# Reading a nanobody interface, substitution by substitution

The target is a carboxypeptidase regulatory-like domain-containing protein from Chloroflexota.

Target sequence: MAELDLRIRTASLGGFVSDAESELPIVGAKIDIVAGPEEFELKRRIKRQGVSEWEWKHRKERIDRTQSRKDGSYYFANLPPGQYHLRCVAQKREFHYEVAEAEGVIVSPIPEDIAPMTNFVLTPVKPE

Starting nanobody, numbered sequentially rather than by an antibody scheme: EVQLVESGGGLVQAGGSLRLSCVASGISLRRSQLAWYRQPPGNERDWVATITVGETAYADSVKGRFTVSRDNAKNTLYLQMNSLEPEDTATYYCWDNNHAIWGQGTLVTVSS

Backbone model:
């Protein structure tokens, strides 16, 4: 509890992912940074140099991707301040969730601000 | 029970102004990261503006003309729209990042 609270409160960007119907946390949801400020885009371009598309897609440690934990929480650390566009996807064995996006997400340059969370509440899409 | 309700939309001539409101019930907007989006007719929903506790950000197309603000005592998010142009015609939605909910939208039509 205390460790999780500290990580969320000190992260550049974070929140929770939950199921819209059950309200339970979603484990292993993928949160991608689709776009960020120029400094972030430069960092991503550098990390991508000499990496095939297959290797990049399957790389476990990326500055632009994280996964939700057992309690549904996720975070990104060490992000440059600016505006971000996030995309959240999750899939289970028998169904998937509608893709959710959050645009205009602000990472503040002021470390003393209480960072608001960006939460995702995903709608399940179940087979007929 | 939990909802966001936009109001203040309408028909306005180019160059005019409107102020949109988004009132929350069942939740508190205090300390939330809040945003306005808009959906032009036949197009996708576009981000307009975001407000946090201490900062604001705007899409390039509205910067200098629109101002986002909040009144925590009234649990209300505002969008002041000045120097309106026909391309600002859209349904405007409020969004609460913390609670992951949308309003139902309010239509703004800007005539030339």
């Amino acid at each position: 509890m205390a460790e999780l609270d500290l990580r969320i409160r000190t992260a550049s960007l974070g929140g929770f992912v939950s199921d819209a119907e059950s309200e339970l946390p979603i484990v292993g949801a993928k949160i991608d940074i689709v776009a960020g400020p120029e400094e972030f885009e430069l960092k991503r371009r550098i990390k991508r140099q000499g990496v095939s598309e297959w290797e990049w897609k399957h790389r476990k440690e990326r500055i632009d991707r994280t996964q939700s934990r057992k309690d549904g929480s996720y975070y990104f650390a060490n992000l440059p301040p600016g505006q971000y566009h996030l995309r959240c996807v999750a899939q289970k064995r028998e169904f998937h969730y509608e893709v959710a996006e959050a645009e205009g997400v602000i990472v503040s340059p002021i470390p003393e601000d209480i960072a608001p969370m960006t939460n995702f509440v995903l709608t399940p899409v179940k087979p007929e | 029970e939990v909802q966001l309700v936009e109001s203040g939309g309408g028909l306005v001539q180019a160059g005019g102004s409107l102020r949109l409101s988004c009132v929350a019930s069942g939740i508190s907007l205090r300390r939330s990261q809040l945003a306005w989006y808009r959906q032009p007719p036949g197009n996708e929903r576009d981000w307009v503006a975001t407000i946090t506790v201490g900062e604001t950000a705007y899409a390039d197309s509205v910067k200098g003309r629109f101002t986002v603000s909040r009144d925590n005592a009234k649990n209300t998010l505002y969008l002041q729209m000045n120097s309106l142009e026909p391309e600002d015609t859209a349904t405007y939605y409020c969004w609460d990042n913390n609670h992951a909910i949308w309003g139902q939208g309010t239509l703004v039509t800007v005539s030339s």

All structures and binding effects described here are inferred by computation rather than observed in experiments.

## 1. E55G

With E55G in CDR2, the binder is predicted to bind more weakly than the starting design. Glycine removes a negative charge and loosens the backbone, but neither molecule can be placed reliably on the target, so contacts cannot explain the loss. The starting design remains the current lead.

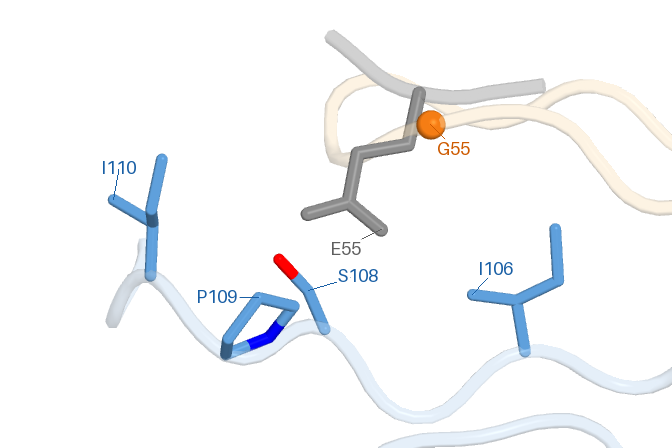
E55G is shown with target I106, S108, P109 and I110, with the old side chain gray, the new one orange and target residues blue. Each close-up shows one of several predicted models, with close polar atoms joined by dashes; only those that persist from model to model count as bonds in the text.

## 2. A57S

The thing to know about A57S is that it weakens the modelled interaction. Serine adds a hydroxyl to a small CDR2 side chain. The binding geometry is uncertain before and after, leaving the cause open, and A57 stays.

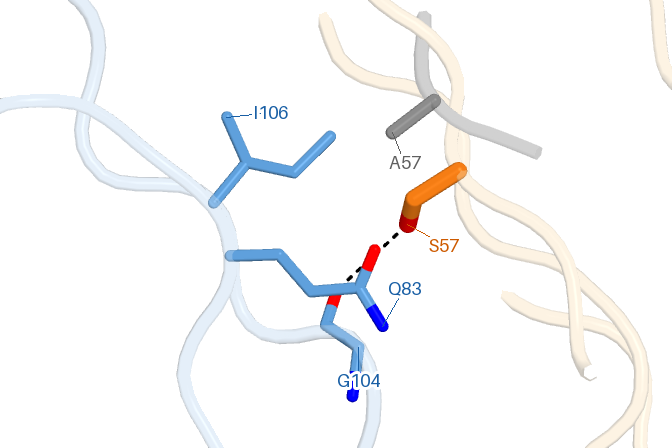
A57S is shown with target Q83, G104 and I106.

## 3. S32N+T50V

Variant S32N+T50V gives a predicted loss of affinity. It puts an amide in CDR1 and exchanges a hydroxyl for a methyl in CDR2. With no dependable complex and both substitutions made together, neither can be singled out, and neither is kept.

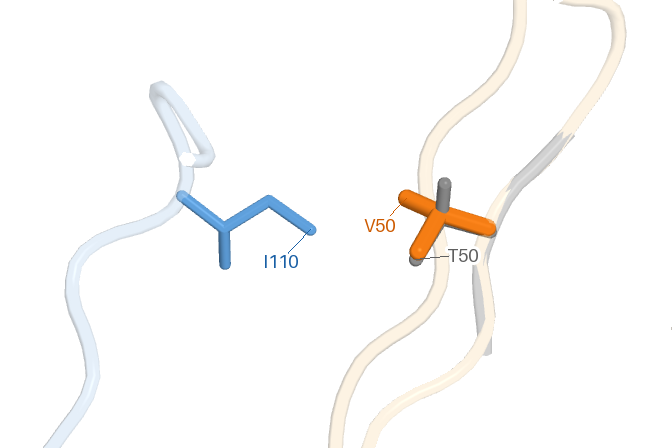
T50V is shown with target I110, with the old binder overlaid on the new pose.

## 4. T50I

Should the binder carry T50I, its affinity is expected to fall. Isoleucine retains threonine's branching at this CDR2 position but is larger and lacks the hydroxyl. Neither model is settled enough to show which difference matters, and T50 stays.

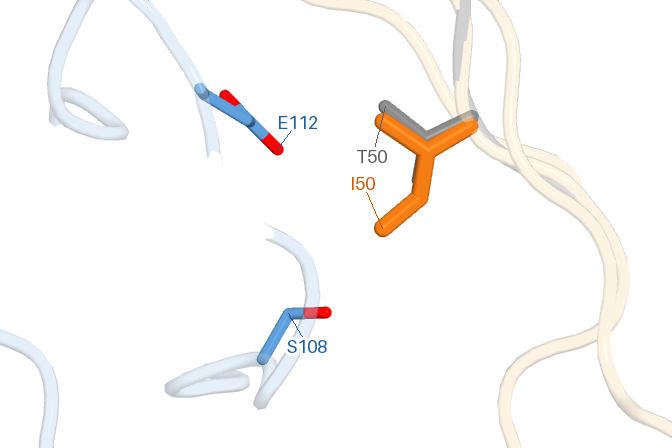
T50I is shown with target S108 and E112, with the old binder overlaid on the new pose.

## 5. Q33E+T52Y

If Q33E+T52Y is made, predicted binding is poorer. CDR1 gains a negative charge and CDR2 a bulky aromatic ring. There are still no trustworthy contacts to interpret, and the pair is dropped.

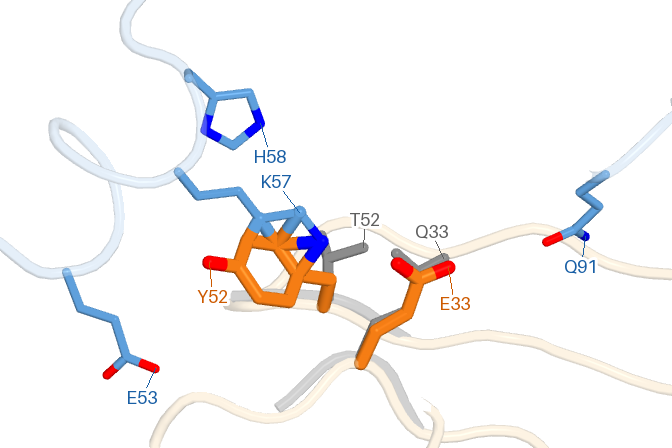
Q33E+T52Y is shown with target E53, K57, H58 and Q91, with the old binder overlaid on the new pose.

## 6. Q33N

The Q33N variant is predicted to bind less strongly. The CDR1 amide survives on a side chain one carbon shorter. Its partners, if any, cannot be identified in either model, and the starting design is still the current lead.

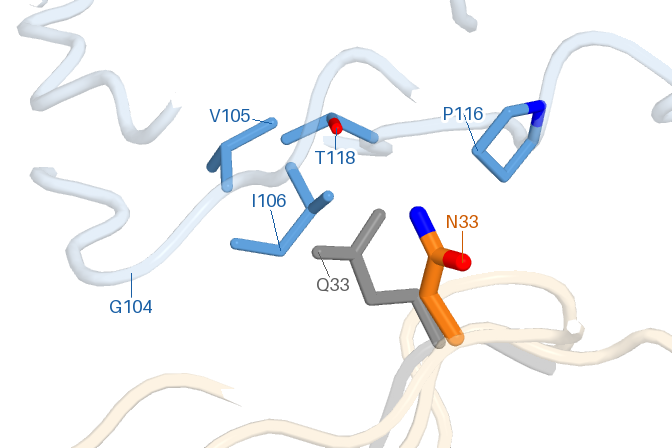
Q33N is shown with target G104, V105, I106, P116 and T118.

## 7. N97G

With N97G in CDR3, the binder is computed to bind more strongly than the current lead. A well-defined complex now appears, in which the backbone of G97 hydrogen-bonds to the backbone of N119 in a target loop. Removing the side chain may let CDR3 come closer, or adopt a shape that is easier for glycine. This variant becomes the current lead.

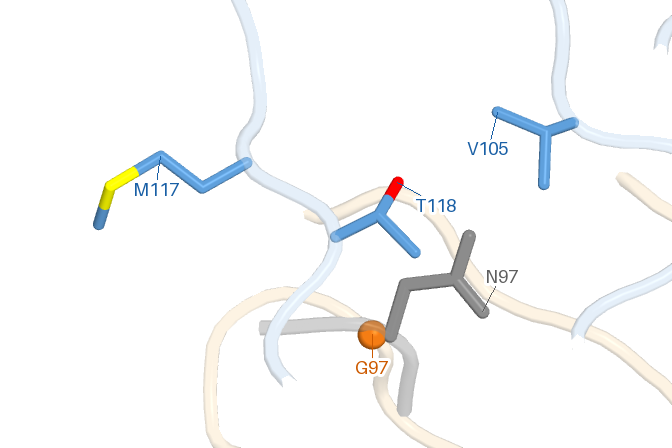
N97G is shown with target V105, M117 and T118.

## 8. E55W

E55W weakens the predicted interaction. In the current lead, E55 of CDR2 rests against target I106 and S108, whereas with tryptophan the binder's placement becomes uncertain. A large, rigid ring may suit this partly polar spot less well than a flexible acid. E55 stays.

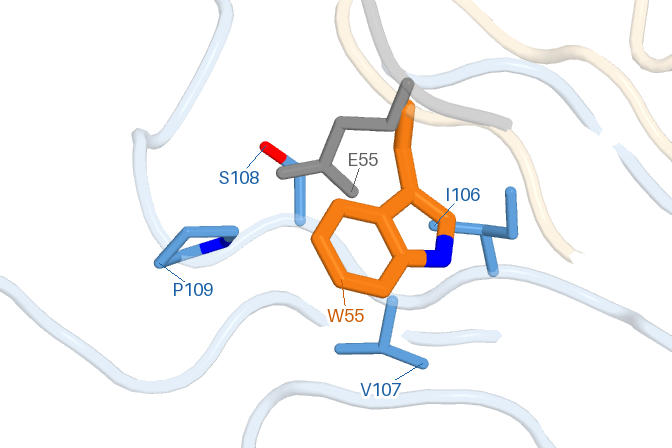
E55W is shown with target I106, V107, S108 and P109, with the variant overlaid on the earlier design's pose.

## 9. T52L

Variant T52L brings a predicted gain in affinity. Threonine at this CDR2 position touches target I106, while leucine reaches both I106 and P116. A longer nonpolar side chain plausibly covers this hydrophobic patch better. Nearby, binder Q33 gains packing against target I106, and binder E55 loses its packing against target S108. T52L joins N97G in the current lead.

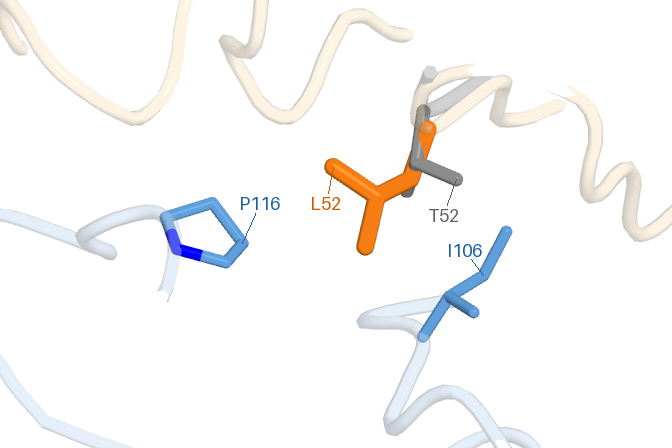
T52L is shown with target I106 and P116.

## 10. V53L

Should the binder carry V53L, its affinity is expected to hold about steady. V53 in CDR2 has no consistent partner, while leucine reaches target E112. A new contact need not help, and a hydrocarbon against a charged residue probably offers little. The current lead keeps V53.

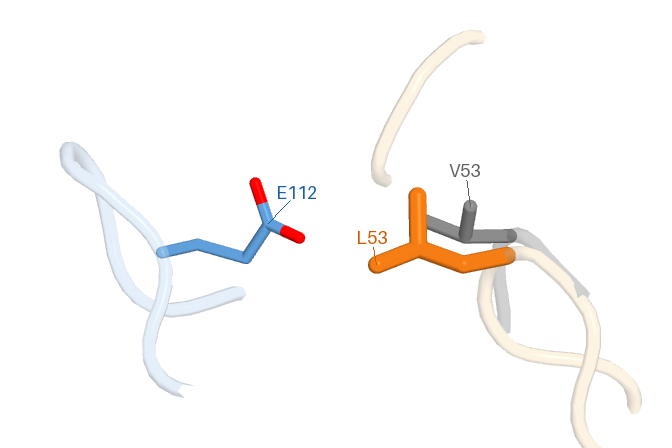
V53L is shown with target E112.

## 11. Q33M

If Q33M is made, binding is predicted to be much poorer. Q33 in CDR1 nestles against target V105, I106 and P116 and hydrogen-bonds to the backbone of I106. With methionine, no clear binding mode remains. Methionine is similar in size but lacks the amide, which suggests that the hydrogen bond matters. The earlier Q33N loss suggests that reach matters too. Q33 stays.

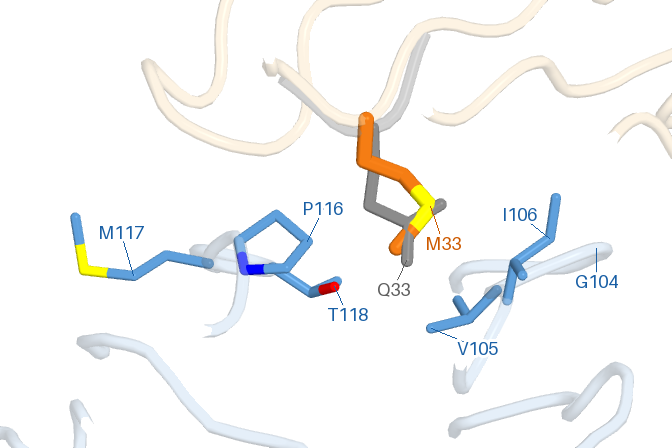
Q33M is shown with target G104, V105, I106, P116, M117 and T118.

## 12. E55G

Built on the current lead, the E55G variant is predicted to bind far less strongly. E55 lies against target I106 and P109, and with glycine the complex is no longer well defined. Lost packing, lost charge or a floppier CDR2 could each contribute. The substitution is discarded.

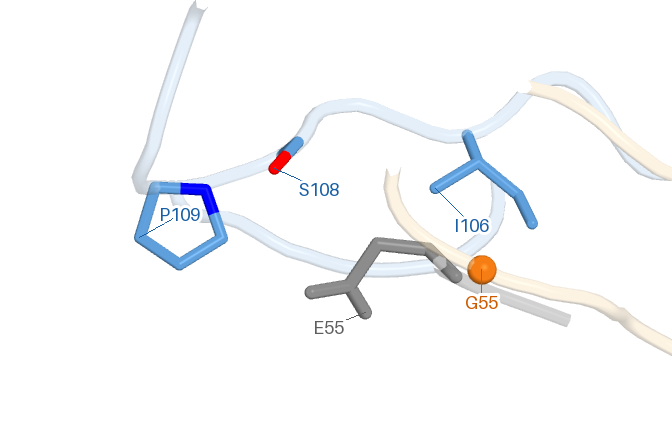
E55G is shown with target I106, S108 and P109.

## 13. T56M+G97V

With T56M+G97V, the binder is modelled as binding more weakly than the current lead. Position 56 in CDR2 only grazes target I106, before and after. In CDR3, V97 packs against target T118, but the backbone hydrogen bond from G97 to target N119 is gone. Binder Q33, E55 and N98 also lose packing against target V105, P109 and M117, respectively. Valine may displace the loop, although the pair does not isolate its effect. Neither substitution is kept.

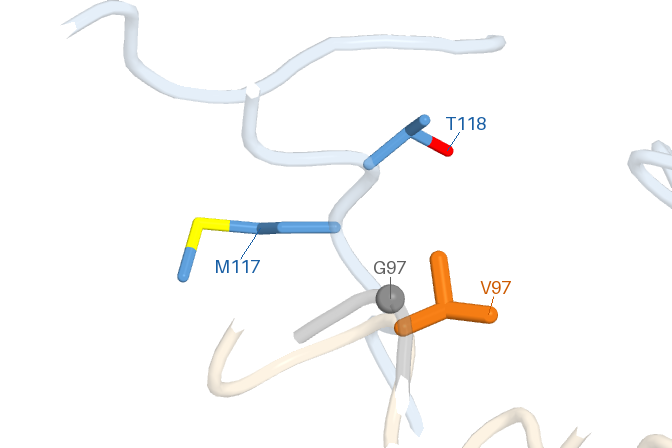
G97V is shown with target M117 and T118.

## 14. E55D

The thing to know about E55D is that it leaves the predicted interaction about the same. The shorter acid still touches target I106, gives up P109 and hydrogen-bonds to S108. Set beside the losses with glycine and tryptophan, this suggests that a modestly sized acid suits the position at either length. The current lead keeps E55.

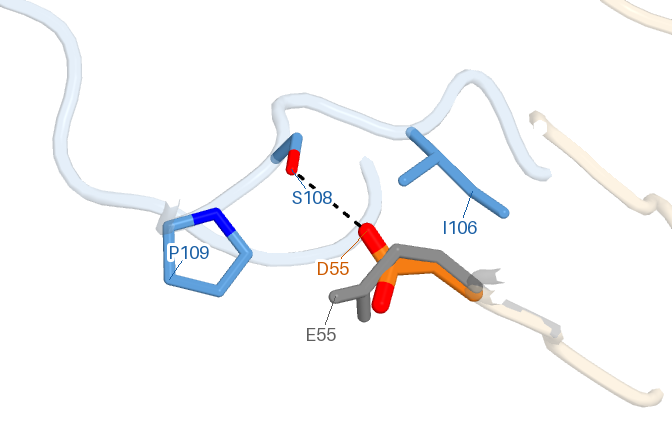
E55D is shown with target I106, S108 and P109.

## 15. V53L+A100P

Variant V53L+A100P gives a large predicted gain in affinity. Position 53 has no lasting target contact in either model. In CDR3, P100 sits against target N119 and V121, as alanine does. Binder I101 now packs against target V121 too, while binder E55 loses target P109.

Since V53L alone makes little difference on the same background, A100P is the likelier source of the gain, though the two could cooperate. Proline restricts the backbone and may hold CDR3 in a shape that fits the target. Both substitutions enter the current lead.

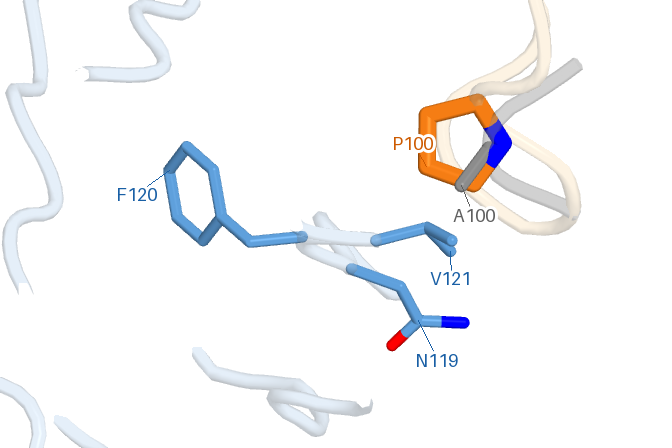
A100P is shown with target N119, F120 and V121.

## 16. A57G

Should the binder carry A57G, its computed affinity stays roughly level. A57 in CDR2 leans on target Q83 and I106, which glycine only brushes. The methyl group apparently contributes little, even though enlarging it to serine is unfavorable in the starting design. A57 is retained.

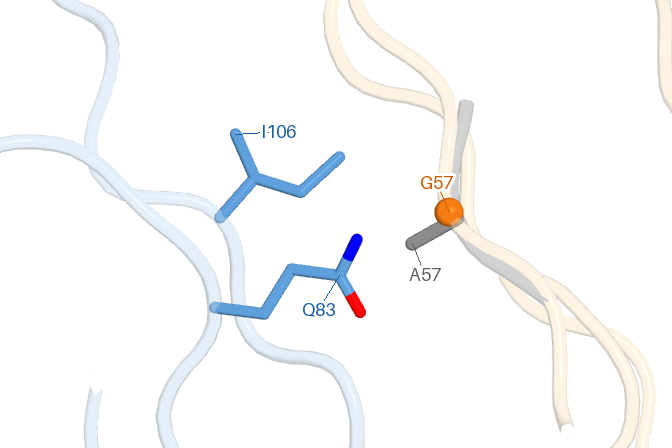
A57G is shown with target Q83 and I106.

## 17. N98V+P100A

If N98V+P100A is made in CDR3, binding is expected to be far poorer. Position 98 keeps its backbone hydrogen bond to target N119. A100 touches target V121 but no longer N119, and binder I101 loses V121, while binder E55 regains target P109. This fits the idea that proline organizes the loop, but N98V may share responsibility. The current lead is unchanged.

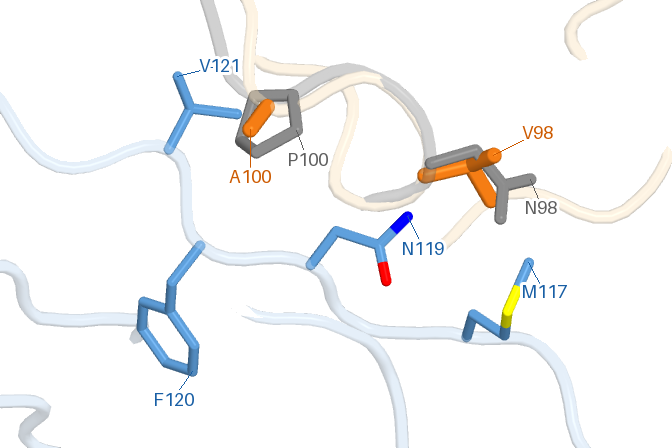
N98V+P100A is shown with target M117, N119, F120 and V121.

## 18. T50V

The T50V variant is predicted to bind much less strongly. T50 in CDR2 contacts target G104 and I106 and hydrogen-bonds to the backbone of G104. With valine, the binder has no reliable position on the target. Valine has nearly the same shape, so the missing hydroxyl is the probable cause, in keeping with the earlier T50I loss. T50 stays.

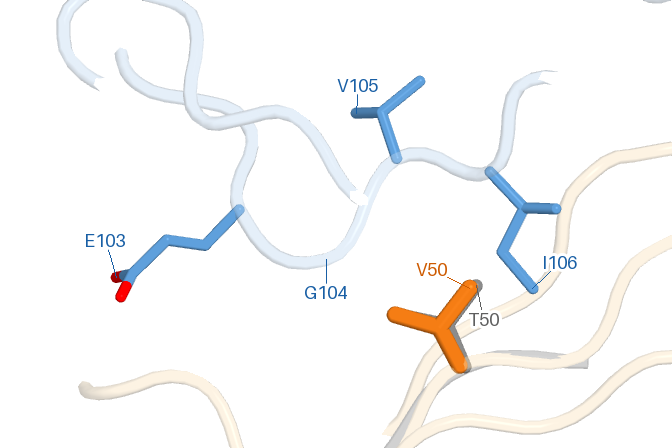
T50V is shown with target E103, G104, V105 and I106, with the variant overlaid on the earlier design's pose.

## The final design

The best design overall carries T52L+V53L+N97G+A100P. It is predicted to bind far better than the starting nanobody, and its interface is modelled with confidence.

Final sequence: EVQLVESGGGLVQAGGSLRLSCVASGISLRRSQLAWYRQPPGNERDWVATILLGETAYADSVKGRFTVSRDNAKNTLYLQMNSLEPEDTATYYCWDGNHPIWGQGTLVTVSS

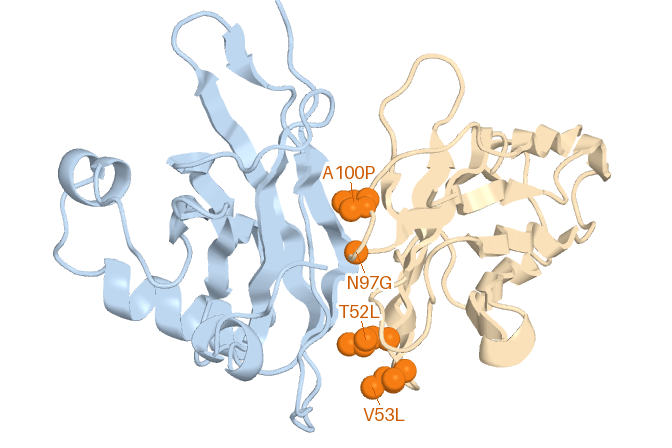
The whole final complex is shown with the target pale blue, the binder pale orange and the side chains that differ from the start as orange spheres.

## What this target wants from a binder

The predictions favor a binder that hydrogen-bonds to the backbone of the target strand around E103 to I106 while covering nearby nonpolar side chains. Binder Q33 appears to need its long amide to reach the I106 backbone, and binder T50 its hydroxyl for the G104 backbone. Leucine is favored over threonine at binder position 52, where it spans target I106 and P116. At position 55, beside target I106 and S108, either glutamate or aspartate serves.

In CDR3, the predictions seem to reward backbone shape: glycine at 97 for hydrogen bonding to target N119, which binder N98 also engages, and proline at 100, which joins binder I101 against target V121. Framework Y37 hydrogen-bonds to the backbone of target E103, framework W47 covers target E103 and G104, and CDR3 W95 meets target A102 and T118, but no variant tests these positions. Binder positions 53 and 57 allow some latitude, accepting leucine and glycine respectively.

The predictions argue against replacing the polar groups of binder Q33 or T50 with nonpolar ones, shortening Q33, or putting glycine or tryptophan at 55. Serine at 57 is also disfavored, though tested only in the starting design. On evidence that comes partly from paired substitutions, they also discourage adding a side chain at 97 or giving up the proline at 100.